The target is an FeS cluster biogenesis domain-containing protein from Bacillaceae.

Target sequence: MVITEKAKTFITKVMEENEADTLRFTFEGAGCCGPQLGLSLDNPQTTDRLKNINGIQVAINEQMASIIEGVTFDAEETGEGVQFVLLGLNQCC

Starting antibody Fv, with heavy (HC) and light (LC) chains each numbered sequentially: VH: EVQLVESGGGLVQPGGSLRLSCAASGFTSSNLNMHWVRQAPGKGLEWVAYIRADDGSTSYADSVKGRFTISADTSKNTAYLQMNSLRAEDTAVYYCARTSVLRLYSSGLAYWGQGTLVTVSS VL: DIQMTQSPSSLSASVGDRVTITCRASQSISNDLAWYQQKPGKAPKLLIYSASILQSGVPSRFSGSGSGTDFTLTISSLQPEDFATYYCQQKKNFPYTFGQGTKVEIK

Here is the predicted structure of the unmutated complex.
């Protein structure tokens, strides 16, 4: 997984504000084009794989570990503020 | 666990004013982003207003522009809707609603309060 | 402003039926669309965001599709608890307008 500098800036701010030490990537089920990922600031589960990526402590759901290898975690400014995006996942439908 | 609780609804005469509050609890985020959505009795949902607390930017529906003001007090984790020059058509249940603090893609309004009733009647 | 038009306004269906609700935007909103369920006396509940992404905890019988101006919510096998009113909302540009709603009645 790649975490862009922009995503790092904003996710670090969110993590600090919520007193969270880890960014958790969760399995949200099968979508129409493959698995869907979620984000959480909850503590890692014992089955999660732990990595440090661009200075961010990341917990990855075991089912998603191989899929996350080709994914980029990025951020965008919108009228509602910053939103995060996962690039490199399938986007059919 | 995130909870949103609206308060401040009630009966008010046309031309009157009322201030609604939306207290957020169950997280420690200081960045309070909030929507107000209303529903007139037997009618559909109408988006009313939004505040982005970090830069103070706001947006309003045309039906309330110039009469309603949304604000936030991040130290109290509370958003407000000041409603002035109230009209009969402003009678509705008012909900506060927000996205997750981790907004992935174009996230929807995942959290809603139970609503507060505003009745504007002579 | 972007106007959202839902159809039908209401429908009646039997348990187990496939139900389809459509939402049309007056201009392209890409995939910036959410679907909500509302039961009488309750706040709305988010079902689908970004047109097709299922909110956590929502049953897999719900699905969303479409992009641009034409969007669809599908309930693959209607259950008794799906008796509700359904709303779409565009989140492309302020004001974030809702559709008029579709009431689903179970026969």
């Amino acid at each position: 997984m790649v975490i862009t500098e922009k995503a790092k800036t904003f996710i670090t701010k969110v993590m600090e504000e919520n007193e969270a030490d880890t960014l958790r990537f969760t399995f949200e089920g099968a979508g129409c084009c493959g698995p869907q990922l979620g984000l959480s600031l909850d503590n890692p589960q014992t089955t999660d794989r732990l990595k440090n990526i661009n200075g961010i402590q990341v917990a990855i759901n075991e089912q998603m570990a191989s899929i996350i290898e080709g994914v980029t975690f990025d951020a965008e400014e919108t009228g509602e503020g910053v939103q995060f995006v996962l690039l490199g996942l399938n986007q059919c439908c | 666990e995130v909870q949103l609780v609206e308060s401040g609804g009630g009966l008010v005469q046309p031309g009157g004013s009322l201030r609604l509050s939306c207290a957020a609890s169950g997280f420690t985020s200081s960045n309070l982003n909030m929507h107000w959505v209303r529903q007139a009795p037997g009618k559909g949902l109408e988006w009313v207003a939004y505040i982005r607390a970090d830069d103070g930017s706001t947006s309003y529906a045309d039906s309330v522009k110039g009469r309603f003001t949304i604000s936030a007090d991040t130290s109290k984790n509370t958003a407000y809707l000041q409603m002035n020059s109230l009209r009969a058509e402003d009678t509705a249940v008012y909900y506060c609603a927000r996205t997750s603090v981790l907004r992935l893609y174009s996230s929807g309004l995942a959290y809603w309060g139970q609503g507060t009733l505003v009745t504007v009647s002579s | 402003d972007i106007q959202m038009t839902q159809s039908p306004s209401s429908l009646s269906a039997s348990v187990g039926d496939r139900v389809t609700i459509t939402c049309r935007a007056s201009q392209s909103i890409s995939n910036d669309l959410a679907w909500y369920q509302q039961k009488p006396g309750k706040a709305p509940k988010l079902l689908i965001y970004s047109a097709s992404i299922l909110q956590s905890g929502v049953p897999s019988r719900f699905s969303g599709s479409g992009s641009g101006t034409d969007f669809t919510l599908t309930i693959s096998s209607l259950q008794p608890e799906d008796f509700a009113t359904y709303y779409c909302q565009q989140k492309k540009n302020f004001p974030y307008t809702f559709g008029q709603g579709t009431k689903v009645e179970i026969k």

All structures and effects on binding described here came from computational prediction, not laboratory measurement.

## Trial 1: HC 102 and 103

In the HC L102K/R103V variant, predicted recognition of the target was far poorer than in the starting design, which remained the incumbent. In CDR-H3, HC Leu102 had packed against target Leu39, Ser40 and Leu41, while HC Arg103 had hydrogen-bonded to target Thr78 and the backbone of Gly81, Val82 and Phe84. The variant had no reliable bound structure. Lysine brought charge to a largely nonpolar patch and valine lacked arginine's side-chain donors, so either could have been responsible.

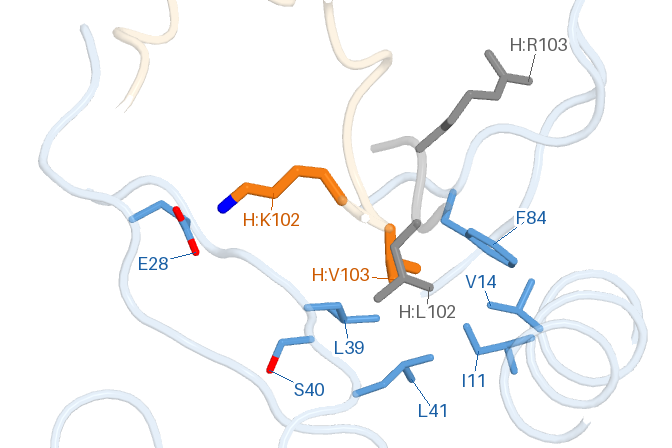
HC L102K/R103V near target Leu39, Leu41 and Phe84, with old side chains gray, new ones orange and target residues blue. Dashes in these pictures mark polar contacts in a single prediction; a bond that most other predictions lack is treated as absent in the text.

## Trial 2: HC 103 and 105

In the model, HC R103N/Y105I appeared to leave the binder much worse at binding. HC Tyr105, also in CDR-H3, had paired backbones with target Phe84, packed on Val85 and hydrogen-bonded through its hydroxyl to the Leu86 backbone. No dependable complex emerged. Isoleucine lacked that hydroxyl, and asparagine was probably too short to reach all of arginine's partners.

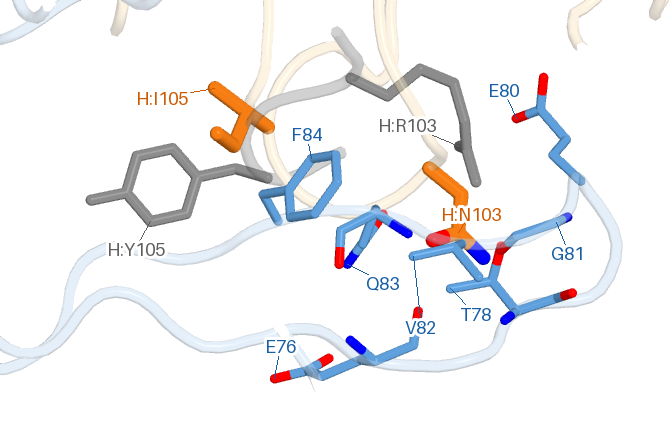
HC R103N/Y105I laid onto the earlier design's pose, near target Thr78, Glu80 and Phe84.

## Trial 3: HC 104 and LC 53

Once HC L104F/LC I53L was introduced, the Fv became a weaker predicted binder. HC Leu104 in CDR-H3 had rested on target Phe84, Val85 and Leu86; phenylalanine left Val85 and reached Gly38, Leu39 and Phe73. In CDR-L2, LC Ile53 had only grazed target Gln36, whereas leucine packed on Gln36 and Gln91. The broader contacts did not explain the decline, although the larger ring may have fitted less comfortably.

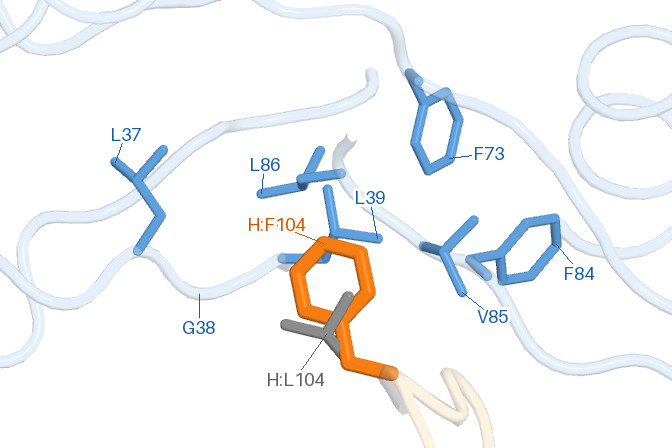
HC L104F among target Gly38, Leu39, Phe73, Phe84 and Leu86.

## Trial 4: HC 28 and 50

HC T28Q/Y50H likely left complex formation about unchanged, and the incumbent was kept. In CDR-H1, the hydrogen bond from HC Thr28 to the target Glu17 backbone gave way to a backbone-mediated bond with Asn18. In CDR-H2, histidine preserved the packing of HC Tyr50 on target Glu80 but lost its bond to that residue's backbone. HC Asn33 supplied one instead, perhaps compensating.

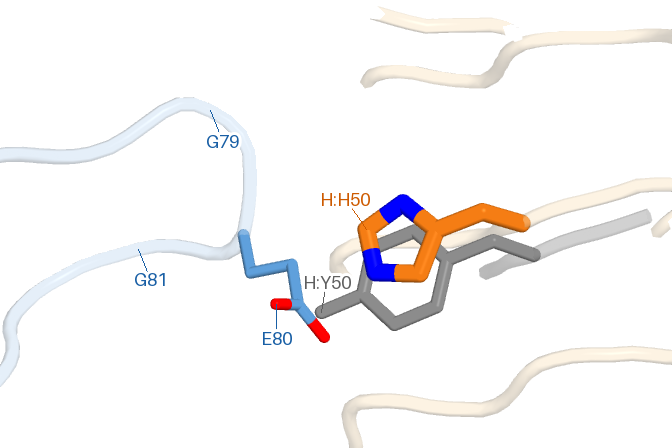
HC Y50H beside target Gly79, Glu80 and Gly81.

## Trial 5: HC 105 and LC 54

In the HC Y105L/LC L54Y variant, computed recognition was far poorer than in the incumbent. The binder could not be placed with confidence. LC Leu54 in CDR-L2 had made no consistent target contact, so suspicion fell more naturally on HC position 105, where leucine offered neither ring nor hydroxyl.

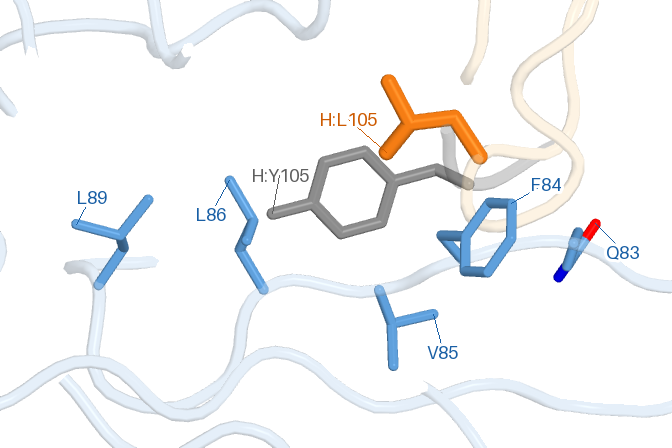
HC Y105L laid onto the earlier design's pose, near target Phe84, Val85 and Leu86.

## Trial 6: HC 29 and 105

HC S29T/Y105F appeared to make the modelled binder much worse at binding. HC Ser29 in CDR-H1 had only brushed target Glu17 and Asn18. Although both replacements were conservative, the bound arrangement became uncertain. Phenylalanine retained the ring, which suggested that the tyrosine hydroxyl mattered, though the added methyl group of threonine could not be excluded.

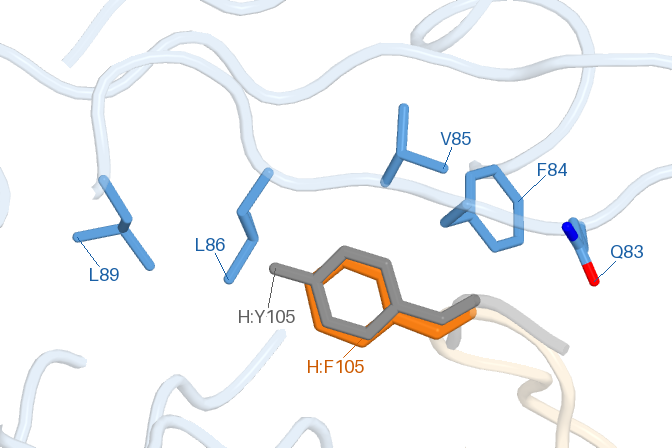
HC Y105F near target Phe84, Val85 and Leu86.

## Trial 7: HC 52 and 105

With HC R52V/Y105W introduced, the Fv became a much weaker binder in the prediction. HC Arg52 in CDR-H2 had formed a salt bridge with target Glu77 and packed on Gly81. No trustworthy complex was obtained. Valine could not pair with a carboxylate, and tryptophan, although able to donate a hydrogen bond, carried its donor in a different place from tyrosine.

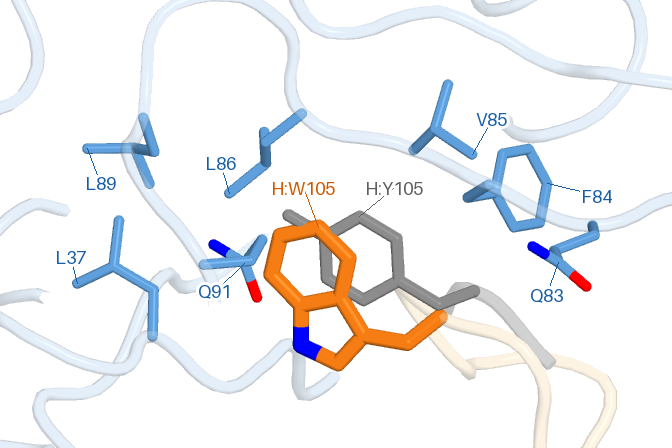
HC Y105W near target Phe84, Val85, Leu86 and Leu89.

## Trial 8: HC 28 and LC 53

HC T28A/LC I53F likely favored complex formation, and this variant became the incumbent. HC Ala28 packed on target Glu17 in place of threonine's hydrogen bond. LC Phe53 lay against target Gln36 and Gln91, and neighboring LC Leu54 gained a backbone hydrogen bond to Gln36. A flat ring can pack well against glutamine side chains, but the same contacts had appeared with leucine in trial 3, and neither replacement could be credited alone.

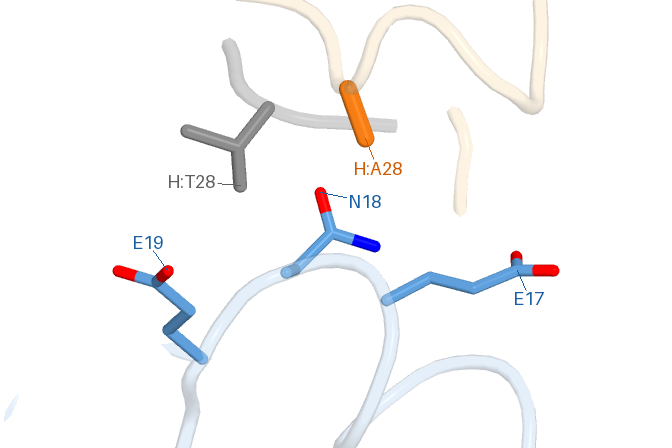
HC T28A beside target Glu17, Asn18 and Glu19.

## Trial 9: HC 105 and LC 91

In the HC Y105V/LC K91R variant, predicted recognition fell far below that of the incumbent. In CDR-L3, arginine preserved the salt bridge from LC Lys91 to target Glu80. HC Val105 still engaged target Phe84 and Val85 but lost both packing and hydrogen bonding with Leu86. The incumbent's bonds from HC Arg103 to target Thr78 and Gln83, and from LC Leu54 to Gln36, also disappeared, suggesting a wider loosening.

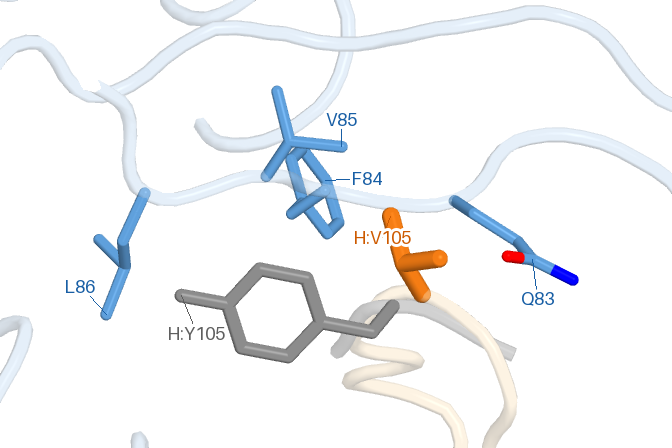
HC Y105V near target Phe84, Val85 and Leu86.

## Trial 10: HC 50 and LC 94

In the model, HC Y50N/LC F94Y seemed to leave the binder worse at binding. The shorter HC Asn50 gave up tyrosine's packing on target Glu80, while position 94 in CDR-L3 stayed in faint contact with Gly79 and Glu80. HC Asn33 and Arg52 picked up contacts with Glu80, but HC Arg103 lost its bond to target Thr78. Removing a ring beside this target loop plausibly reduced its support.

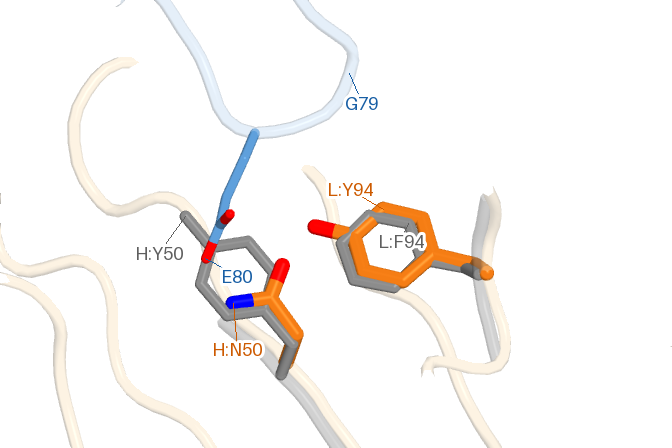
HC Y50N/LC F94Y around target Gly79 and Glu80.

## Trial 11: HC 31 and LC 94

Once HC N31L/LC F94L was introduced, the Fv was expected to be a weaker binder. In CDR-H1, leucine just reached target Glu17 and Asn18, where HC Asn31 had made no lasting contact. LC Leu94 lost the light touch on target Gly79 and Glu80, and HC Arg103 again released Thr78. A nonpolar group beside polar residues probably offered little in return.

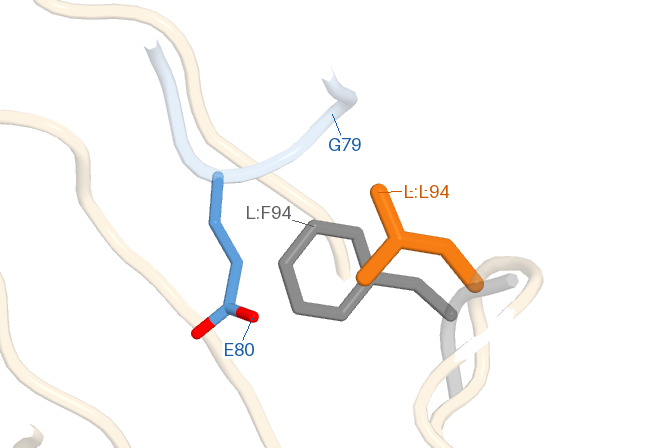
LC F94L near target Gly79 and Glu80.

## Trial 12: HC 102 and 105

HC L102M/Y105L likely disfavored complex formation strongly. The model settled on no convincing arrangement. Methionine kept the nonpolar character suited to target Leu39 and Leu41, though with greater flexibility. Because HC Y105L had already accompanied a large decline, this result said little about methionine itself.

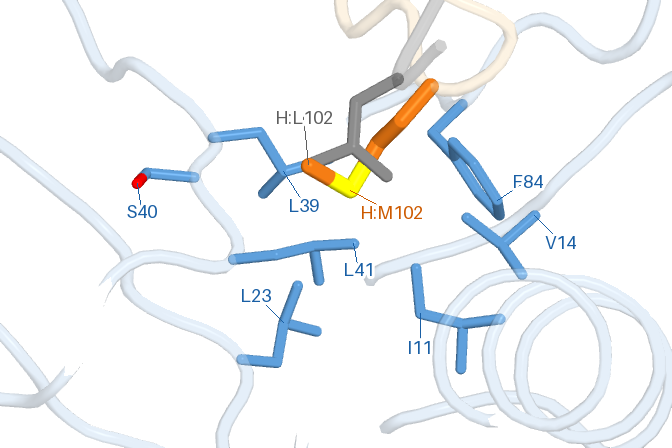
HC L102M near target Leu39, Ser40 and Leu41.

## Trial 13: HC 30 and LC 50

In the HC S30A/LC S50L variant, modelled recognition was much poorer than in the incumbent. HC Ser30 in CDR-H1 had skimmed target Glu17, and LC Ser50 in CDR-L2 had had no regular target partner. Such sparse contacts did not explain why no credible complex was found. Crowding by leucine or loss of the HC Ser30 hydroxyl remained possibilities.

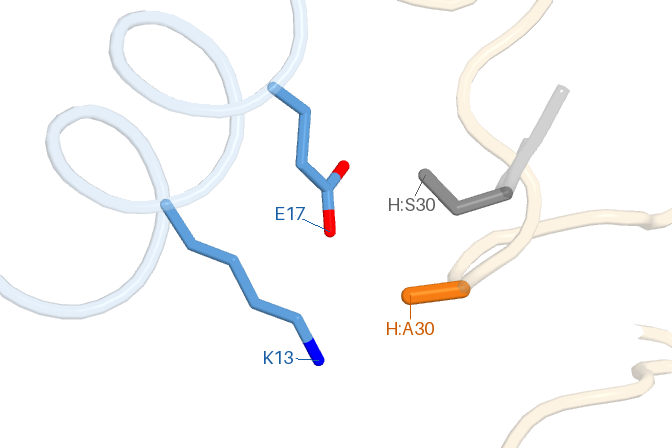
HC S30A near target Lys13 and Glu17.

## Trial 14: HC 50 and 106

HC Y50M/S106I appeared to leave the binder far worse at binding in the model. HC Met50 still packed on target Glu80. In CDR-H3, HC Ser106 had scarcely met target Gln83, whereas isoleucine packed on it and bonded to it through the backbone. HC Arg103 lost its own bond to Gln83, although HC Asn33 and Arg52 gained contacts nearby. Isoleucine may have disturbed the arginine network, but the contacts did not account for so large a decline.

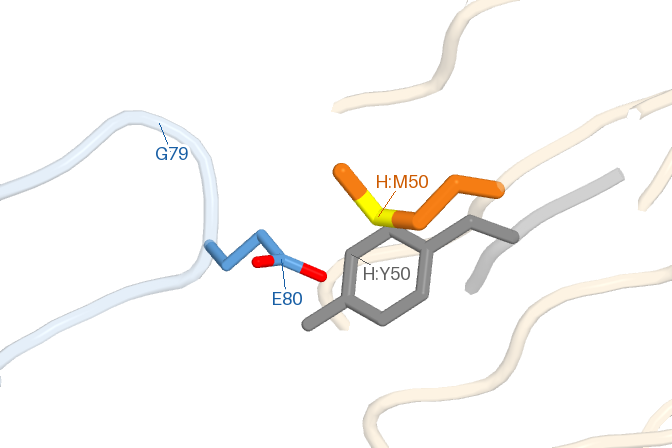
HC Y50M beside target Gly79 and Glu80.

## Trial 15: HC 101 and 103

With HC V101S/R103M in place, the Fv became a weaker predicted binder. In CDR-H3, serine lost the marginal contact of HC Val101 with target Val14 and Asn18. HC Met103 kept the backbone pairing with target Phe84 and packed on Glu80, Gly81 and Gln83, but lacked arginine's side-chain hydrogen bonds and the incumbent's salt bridge from that position to Glu80. A long side chain seemed able to fill the site without satisfying its polar groups.

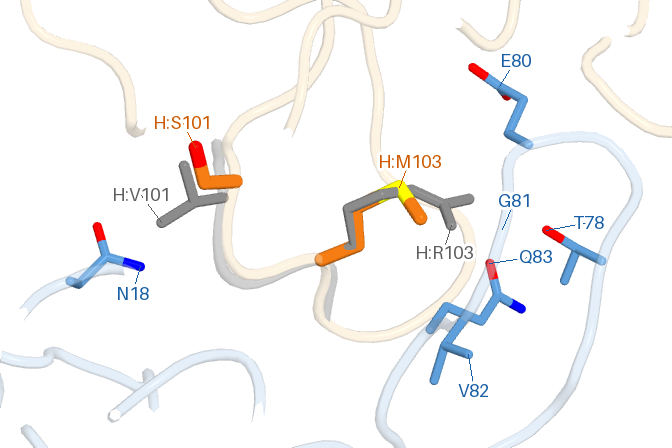
HC V101S/R103M near target Asn18, Thr78, Glu80 and Gln83.

## Trial 16: HC 101 and LC 49

HC V101A/LC Y49R likely disfavored complex formation. Alanine withdrew from target Val14 and Asn18, and arginine lost the slight contact of framework residue LC Tyr49 with target Gln36. HC Leu102 gained packing on target Phe84 and LC Ser56 bonded to Glu28, while HC Arg103 lost its salt bridge. Both replacements of HC Val101 had now accompanied declines, hinting that its nonpolar bulk was useful.

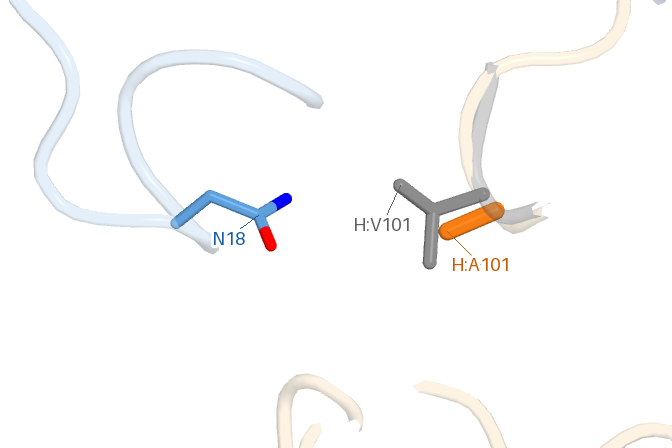
HC V101A near target Asn18.

## Trial 17: HC 105 and LC 53

In the HC Y105F/LC F53N variant, computed recognition was far below the incumbent's. HC Phe105 kept the backbone pairing with target Phe84 and the packing on Val85 and Leu86, but could not bond to the Leu86 backbone. LC Asn53 retained target Gln36 but lost Gln91, and HC Arg103 released Gln83. The result again implicated the tyrosine hydroxyl without isolating it.

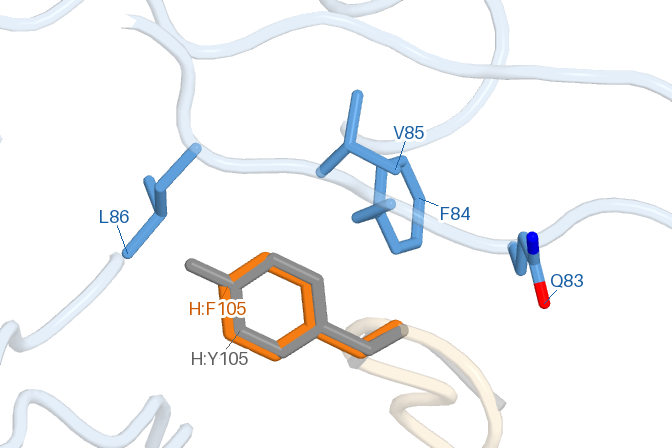
HC Y105F beside target Phe84, Val85 and Leu86.

## Trial 18: HC 106 and LC 50

In the model, HC S106N/LC S50A appeared to leave the binder better at binding, and the variant became the incumbent. HC Asn106 lightly touched target Glu80 as well as Gln83, while LC Ala50 stayed out of regular contact. HC Arg52 gained a bond to the target Thr78 backbone and LC Ser56 one to Glu28, although HC Arg103 lost its salt bridge. Any benefit was probably indirect, with a polar amide and a small methyl group fitting where isoleucine and leucine may not have.

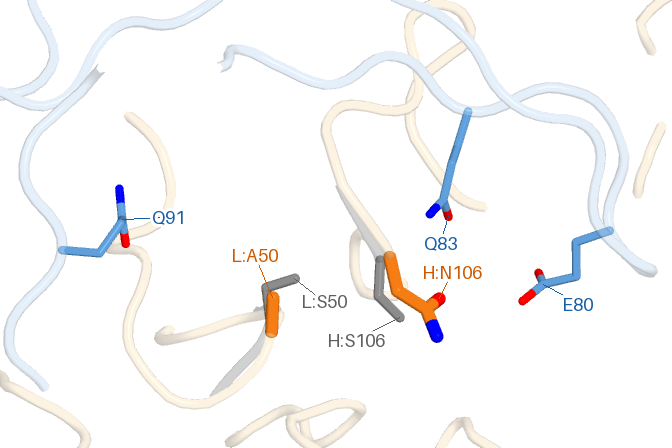
HC S106N/LC S50A near target Glu80, Gln83 and Gln91.

## The resulting design

The best design carried HC T28A/S106N and LC S50A/I53F. It was predicted to bind better than the starting Fv, with moderate confidence in the modelled interface.

Final sequence: VH: EVQLVESGGGLVQPGGSLRLSCAASGFASSNLNMHWVRQAPGKGLEWVAYIRADDGSTSYADSVKGRFTISADTSKNTAYLQMNSLRAEDTAVYYCARTSVLRLYNSGLAYWGQGTLVTVSS VL: DIQMTQSPSSLSASVGDRVTITCRASQSISNDLAWYQQKPGKAPKLLIYAASFLQSGVPSRFSGSGSGTDFTLTISSLQPEDFATYYCQQKKNFPYTFGQGTKVEIK

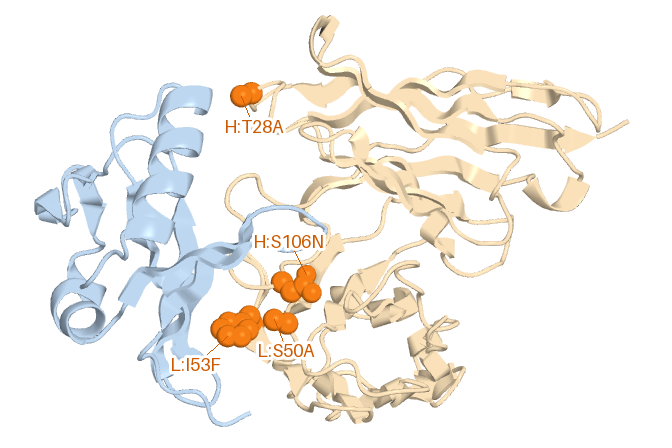
The whole final complex, with the target pale blue, the binder pale orange and side chains that differ from the start as orange spheres.

Because replacements always came in pairs, individual preferences remained inferences. The predictions favored an intact CDR-H3 along the target strand from Val82 to Leu86: leucines at HC 102 and 104 for the nonpolar surface around target Leu39 and Leu86, arginine at HC 103 for the polar groups from Thr78 to Gln83, and tyrosine at HC 105 for both packing and a hydrogen bond to the Leu86 backbone. Every variant lacking that tyrosine fared far worse.

Around the acidic target loop bearing Glu80, the predictions favored cationic and hydrogen-bonding partners, namely HC His35, HC Arg52, LC Lys91 and LC Tyr96, with a ring at HC 50. At the margins, they favored phenylalanine at LC 53 against target Gln36 and Gln91, alanine at HC 28 and LC 50, and asparagine at HC 106. They argued against disturbing HC 101 to 105, replacing LC Phe94, or adding nonpolar bulk at HC 106 or LC 50, and additional contacts alone did not ensure better predicted binding.